Q: A methionine on a helix of the target sits among aromatic rings from the binder. The target is an Fe-S metabolism associated domain-containing protein from Eubacteriales, or one domain of it, with this sequence: MSEQKRESMKQIEDDILADLLELEDQMSQYTFLVECGLELPEYPAALKTDEYLIHECQVNTWMHLEWIDDCLNWQGISDSLVICGALSLLMEIYNGRTREEIQNFHCSILEHPCFRVHFAQEQLKGLEYMVAKLYEHRLQSDCVHEQVAKADCECPFYK

The starting design is a 64-residue minibinder: SPIKERLARVLAEAIEKGILPVEEFLSAFGLDAEEFKKNKEEQEEYVKKYGEEFKELVEVILRQ

Co-folded model of the target and the binder:
Amino acid sequence: MSEQKRESMKQIEDDILADLLELEDQMSQYTFLVECGLELPEYPAALKTDEYLIHECQVNTWMHLEWIDDCLNWQGISDSLVICGALSLLMEIYNGRTREEIQNFHCSILEHPCFRVHFAQEQLKGLEYMVAKLYEHRLQSDCVHEQVAKADCECPFYK
Amino acid sequence: SPIKERLARVLAEAIEKGILPVEEFLSAFGLDAEEFKKNKEEQEEYVKKYGEEFKELVEVILRQ
Repeated sequence: MSEQKRESMKQIEDDILADLLELEDQMSQYTFLVECGLELPEYPAALKTDEYLIHECQVNTWMHLEWIDDCLNWQGISDSLVICGALSLLMEIYNGRTREEIQNFHCSILEHPCFRVHFAQEQLKGLEYMVAKLYEHRLQSDCVHEQVAKADCECPFYK
Repeated sequence: SPIKERLARVLAEAIEKGILPVEEFLSAFGLDAEEFKKNKEEQEEYVKKYGEEFKELVEVILRQ
């Protein structure tokens, strides 16, 4: 076994917040988000379709979710570079996590002033919308079977 | 500081390449792009507030 101990989702979130707080002025924090956005993994052109477009965002933003070996794989991109920064940081927390890990985690980074100051209210609501989609249990196959699944059936981002 | 210098370079490059629109960047700080470009005192106050590392960034903004 490698020496790698997997940090908890909360530890990763706390580390991100600590990094932001060390940059004590708004300009440096904004620039850090821009830098994170530049490092966002490439979003597949084949997935840049209306099916994965988030209509709740004023700027074109795409989201694709899938479970690979019971681990979340979140891909996304936005025409806003600072939103790409937010996505990059959120993906550090969530990607590769199991359903159980995600269910036991409450995302709080979107509530922190040092993060919130960089986004307009509608951008924050778009980010909150995307995070909420990570907690929907149902995949496409569940759309045909349960009354609760009707709400899940309206989520086009899972395949 | 070395961190601010690297960050300023990231912003300058992103703006020069058109990846980060000047209007989007400046509006995040409550600034209007047309007025900022015309107001030398505001430009100087920006550098004073955020540090000398961002002086080149102002020049990049003015060229946009």

How do they meet?

A: Every structure and change in binding here is predicted, not measured. That methionine, target Met27, touches binder Phe25, Phe29, Tyr46, Tyr50 and Phe54. The binder's first helix lies along target Ser28, Thr31, Val34 and Glu35, its second covers target Tyr30, and the loop between them reaches target Leu81.

Q: Call the best design so far the incumbent. Is its mutant with L11F, E24R and F25L harmful or helpful to the complex?

A: Harmful, by a large predicted margin. In the incumbent, Leu11 rests against target Thr31 and Val34, Glu24 hydrogen-bonds to target Ser80, and Phe25 lies against target Met27 and Tyr30. The mutant cannot be placed reliably, so the charge reversal and the altered packing all remain suspects.

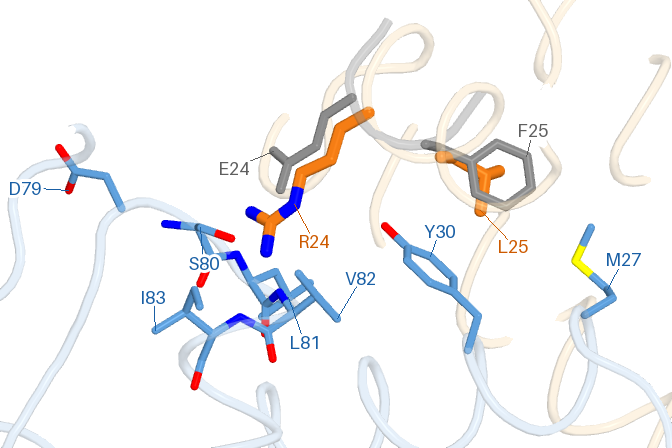
E24R and F25L are overlaid on the earlier pose near target Met27, Tyr30 and Ser80, with old side chains gray, new ones orange and target residues blue. These views use one predicted model apiece and draw its polar contacts as dashes; the text follows the consensus of the predictions, so the two can differ.

Q: Does the mutant with R6V, F25Y and A28L bind better than the incumbent?

A: No, it is predicted to bind far worse. Valine cannot keep binder Arg6's salt bridge to target Glu35, and the other substitutions add a hydroxyl and bulk where Phe25 and Ala28 meet target Tyr30. Crowding is plausible, though no dependable structure shows it.

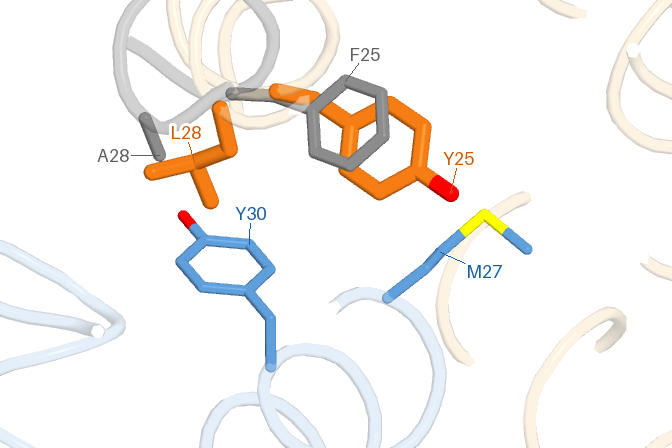
F25Y and A28L appear beside target Met27 and Tyr30.

Q: True or false: the mutant with K4E, E24S and A28Y binds about as well as the incumbent?

A: False; modelled binding is far worse. Binder Lys4's salt bridge to target Asp25 gives way to neighbouring negative charges, and Ser24 loses the hydrogen bond to target Ser80. Tyr28 keeps contact with target Tyr30 and adds packing and hydrogen bonds with target Gln26 and His118, while Leu11 also reaches that tyrosine. These gains apparently fail to compensate.

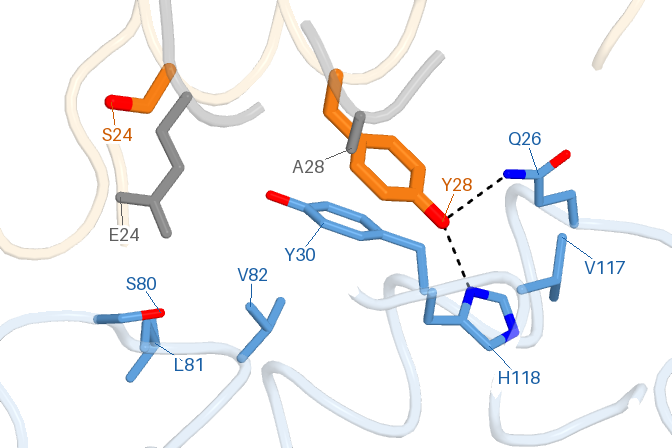
A28Y and E24S are shown with target Gln26, Tyr30, Ser80 and His118.

Q: I3W, R6G and L11V: keep or toss?

A: Toss; predicted binding falls sharply, leaving no trustworthy arrangement. Binder Ile3 only grazes target Leu23, so it has little contact to lose. Glycine removes the salt bridge to target Glu35 and may loosen the helix, while valine shortens the side chain facing target Thr31 and Val34.

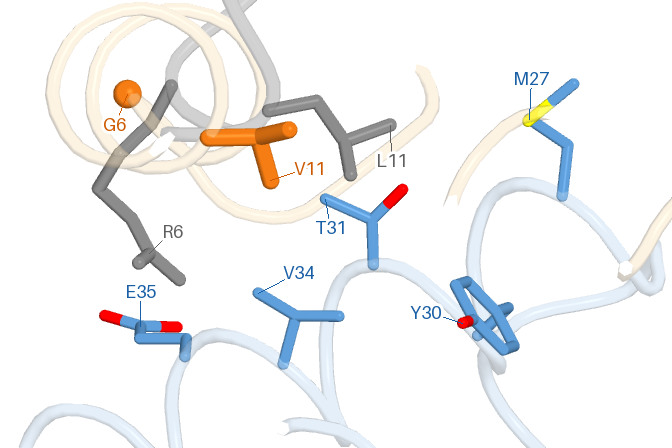
L11V and R6G face target Thr31, Val34 and Glu35.

Q: Would I regret ordering E24I, F29V and Y50L together?

A: Probably; computed binding is far worse. Binder Phe29 spans target Gln26, Met27 and Tyr30, and Tyr50 touches the same methionine. Both rings go, along with the group that hydrogen-bonds to target Ser80. Where the replacements would sit is uncertain.

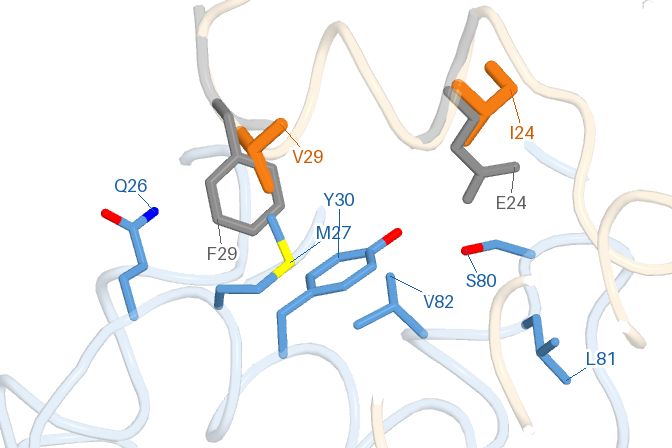
F29V and E24I are overlaid on the earlier pose near target Met27, Tyr30 and Ser80.

Q: Does L11F with L20M help or harm the complex?

A: It harms it greatly in the prediction, and no clear binding position emerges. The binder's leucines meet target Thr31 and Val34, and Leu81, respectively. Both replacements are hydrophobic, which suggests that shape matters at one or both positions.

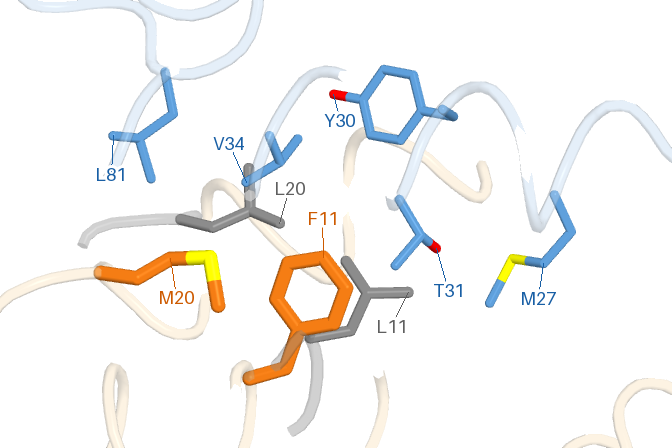
L11F and L20M appear with target Thr31, Val34 and Leu81.

Q: Is the mutant with K4T, L7F and F54Y a better binder?

A: Yes, it is predicted to be better and becomes the incumbent. Phe7 keeps leucine's contacts with target Ser28 and Thr31 and extends to target Leu23 and Glu35. Tyr54 stays on target Met27, and Leu11 picks up target Tyr30. The broader packing may offset the lost salt bridge to target Asp25.

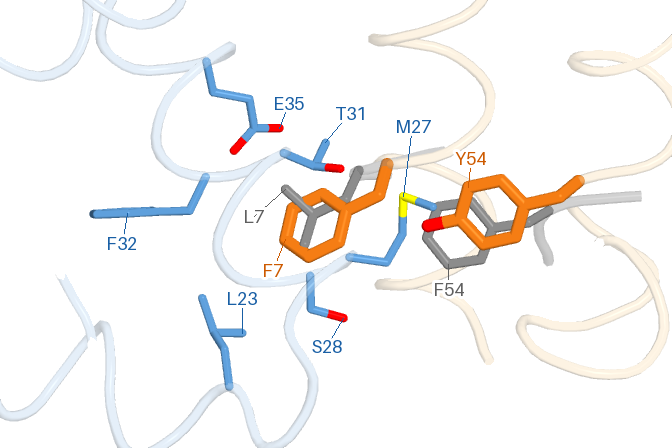
L7F and F54Y are drawn with target Leu23, Met27, Thr31 and Glu35.

Q: Suppose I claim that F7V with Y46W roughly equals this incumbent. True or false?

A: True as modelled, so the incumbent stays. Val7 gives up target Leu23 and Glu35 but reaches target Met27, which Trp46 touches as tyrosine does. Binder Leu11 trades target Val34 for Met27. The gains and losses may cancel.

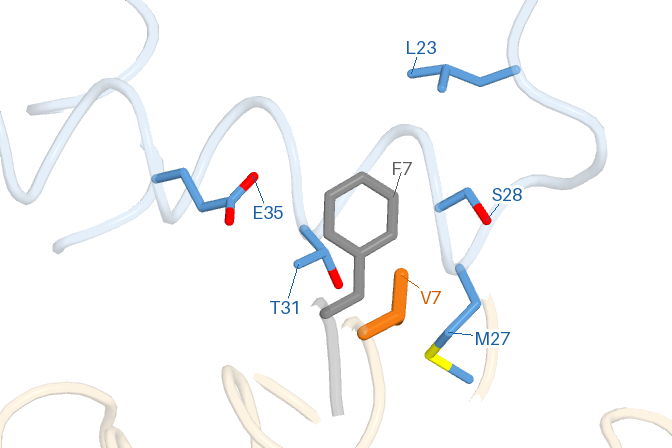
F7V is shown among target Leu23, Met27, Ser28 and Thr31.

Q: Keep or toss F25I, Y46M and Y54V?

A: Toss; expected binding is far weaker. Each substitution takes a ring away from target Met27, and Phe25 also serves target Tyr30. Aromatic faces pack well against methionine's polarizable sulfur, so dismantling that pocket is a likely cause, although the new contacts are unresolved.

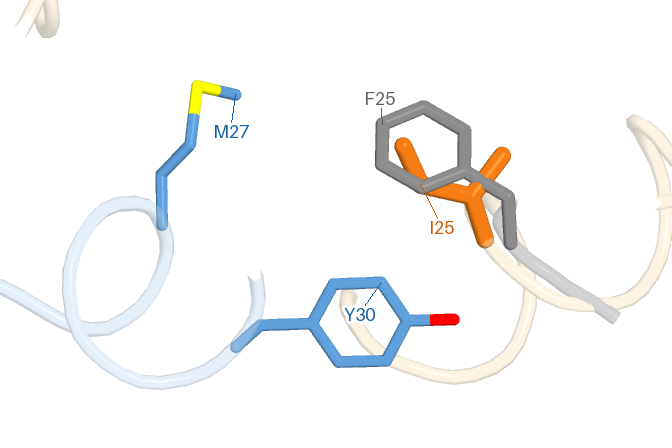
F25I appears beside target Met27 and Tyr30.

Q: Is the mutant with I3N, F7A and Y54F an order I would regret?

A: No, predicted binding improves, and it becomes the incumbent. Ala7 touches only target Met27 and Thr31, Phe54 stays on that methionine, and Leu11 shifts from target Val34 onto it too. Asn3 brushes target Leu23 and Ser28, where isoleucine has no steady contact. A small residue at 7 may let the helix settle closer, but valine accompanies a similar shift without a gain, so the explanation is incomplete.

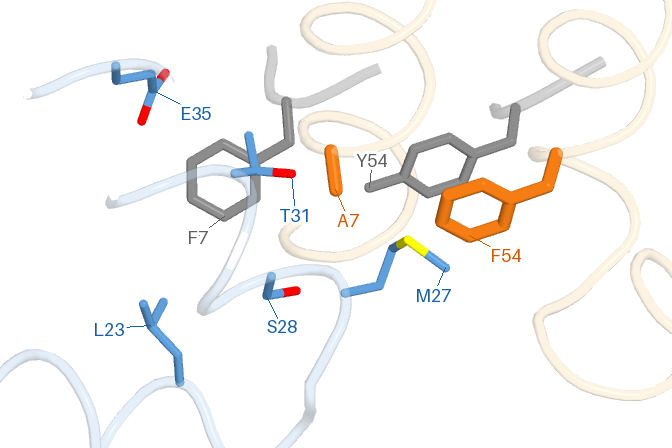
F7A and Y54F are shown with target Met27, Ser28 and Thr31.

Q: Is F29W with Y46I harmful or helpful?

A: Neither; it is computed as roughly neutral and is not carried forward. Trp29 covers target Gln26, Met27 and Tyr30 as phenylalanine does, while Ile46 loses touch with the methionine. The ring at binder position 46 seems dispensable, at least alongside Trp29.

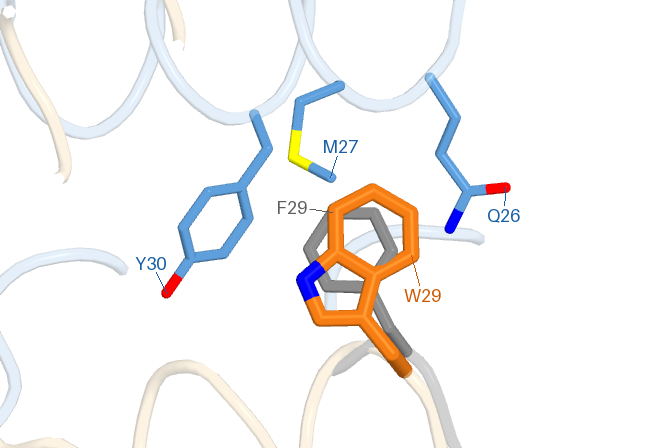
F29W faces target Gln26, Met27 and Tyr30.

Q: Does L20R with F54A make a better binder?

A: No, a far poorer one by prediction, with no settled placement. Arginine puts a charge where binder Leu20 meets target Leu81, and alanine removes a ring from target Met27. Either could spoil a hydrophobic contact.

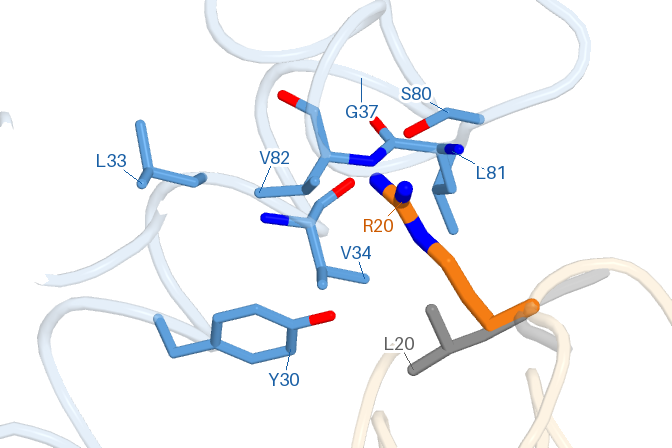
L20R is overlaid on the earlier pose near target Val34 and Leu81.

Q: T4K with Y46F binds about as well as the incumbent: true or false?

A: False; it is modelled to bind better and takes over as incumbent. Thr4 only skims target Asp25 and Ser28, whereas Lys4 lies against the aspartate, whose charge should suit it. Phe46 keeps target Met27 without the hydroxyl. Binder Asn3 gains a backbone hydrogen bond with target Ser28, and Glu24 gains packing against target Leu81. Neither substitution can be credited alone.

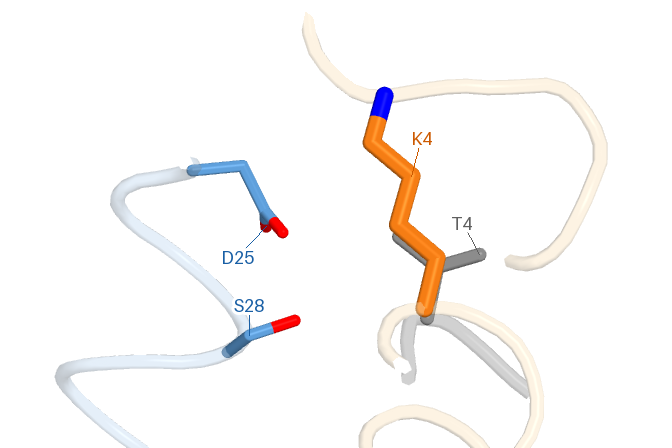
T4K is drawn with target Asp25 and Ser28.

Q: L11H, I19Y and Y50L: keep or toss?

A: Toss; predicted binding worsens greatly. His11 hydrogen-bonds to target Thr31 but leaves target Met27, which Leu50 now scarcely reaches. Tyr19 firms up a faint contact with target Leu38, and Ala28 gains a backbone hydrogen bond with target Gln26, yet the contacts just gained by binder Asn3, Lys4 and Glu24 disappear. Uncovering the methionine may cost more than the new bonds repay.

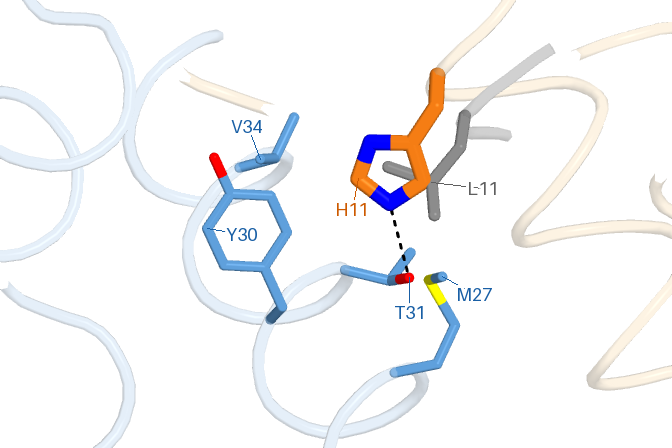
L11H appears among target Met27, Tyr30, Thr31 and Val34.

Q: Would I regret ordering R6H, L11W and F29I?

A: Probably; binding is expected to be far worse, and the mutant's position is unclear. Histidine is a poor substitute for arginine opposite target Glu35. Tryptophan may overfill Leu11's space against target Met27, Tyr30 and Thr31, and isoleucine lacks Phe29's flat face.

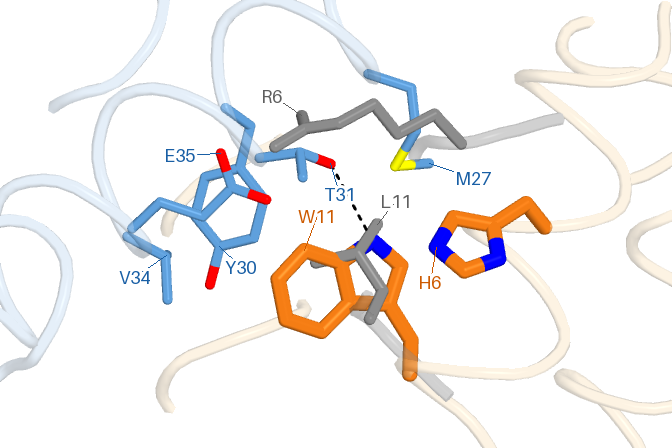
L11W and R6H are shown with target Tyr30, Thr31 and Glu35.

Q: Do L20F, E24I and Y50S help or harm?

A: They harm predicted binding severely. The incumbent's Glu24 hydrogen-bonds to target Ser80 and the backbone of target Leu81 and Val82, which an isoleucine side chain cannot do. Phe20 adds bulk by that leucine, and Ser50 withdraws a ring from target Met27. No reliable structure separates these effects.

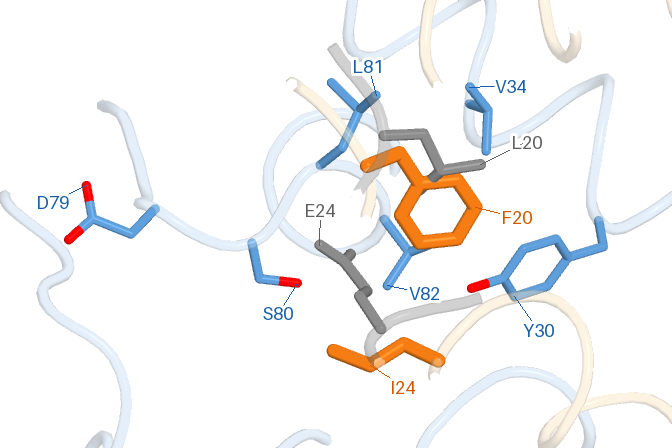
E24I and L20F appear near target Ser80, Leu81 and Val82.

Q: Is K4L with E24D better than the incumbent?

A: No, they are predicted to be on par, and the incumbent stands. The shorter Asp24 loses glutamate's hydrogen bonds, and position 4 moves from target Asp25 to Met27. Asn3 loses its bond to target Ser28 and Leu11 leaves target Thr31. New contacts may compensate, including Ile19 against target Leu81 and a backbone hydrogen bond between Ala28 and target Gln26.

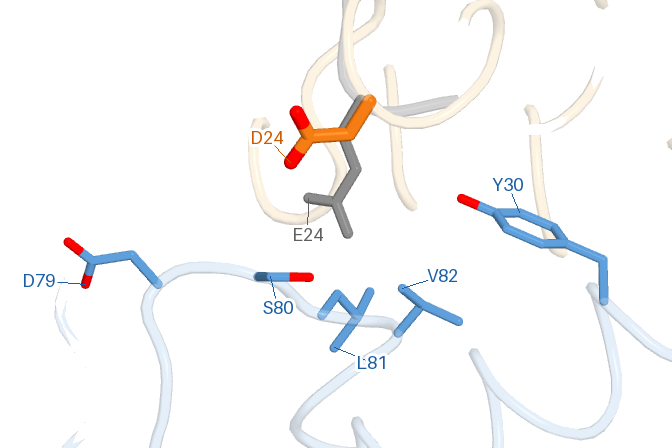
E24D is drawn with target Tyr30, Ser80, Leu81 and Val82.

Q: True or false: P21T, N39S and E41K together leave binding about equal?

A: True, as computed, and they are not adopted. None of these binder positions makes steady contact with the target before or after, which probably explains it.

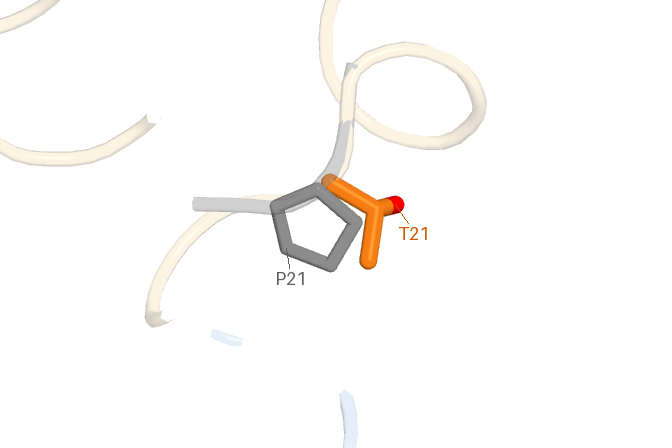
P21T is shown with no target residue close enough to draw.

Q: Keep or toss K4R, L20R and F29K?

A: Toss; modelled binding is far worse, with no credible fit. Arg4 preserves the positive charge near target Asp25. The likelier trouble is charge replacing binder Leu20 against target Leu81 and binder Phe29 against target Met27 and Tyr30, since burying charges is costly.

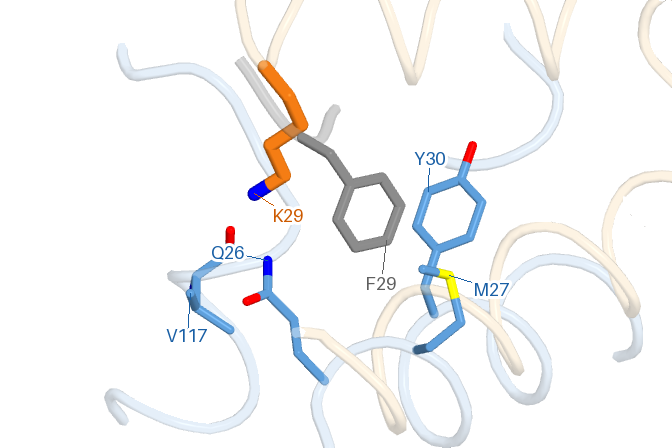
F29K is overlaid on the earlier pose near target Gln26, Met27 and Tyr30.

Q: Which design comes out best overall?

A: The incumbent formed by T4K with Y46F. It differs from the start by I3N, L7A and Y46F, has a confidently modelled interface, and is predicted to bind far better: SPNKERAARVLAEAIEKGILPVEEFLSAFGLDAEEFKKNKEEQEEFVKKYGEEFKELVEVILRQ

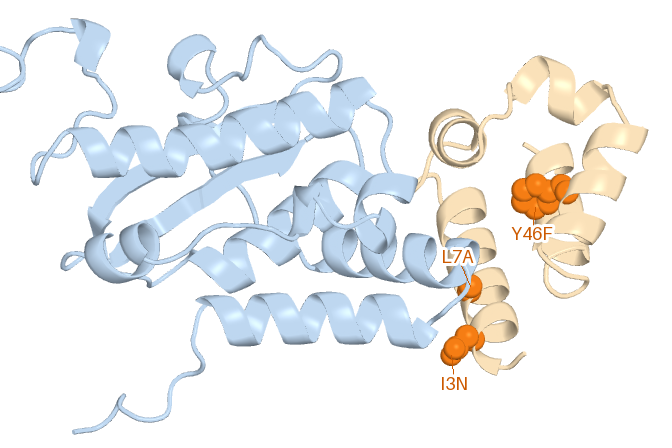
The whole complex shows the target in pale blue and the binder in pale orange, with side chains that differ from the start as orange spheres.

Q: What does this target want from a binder?

A: The predictions favor an aromatic pocket around target Met27, built from binder Phe25, Phe29, Phe46, Tyr50 and Phe54, with Phe25, Phe29 and a small Ala28 covering target Tyr30. Other rings appear acceptable at 29 and 54, and 46 is more permissive still. They also favor leucine at binder positions 11 and 20, and Arg6 opposite target Glu35. Ala7 suits the best design, though larger side chains fit there too.

At the edges, the favored binder has Asn3 by target Ser28, Lys4 by target Asp25 and Glu24 by target Ser80, although Leu4 with Asp24 does about as well. The predictions argue against a negative charge facing target Asp25, charges on the hydrophobic contacts, reshaping Leu11, and stripping the rings from 25, 29, 50 or 54. Because every mutant combines substitutions, each of these preferences is an inference.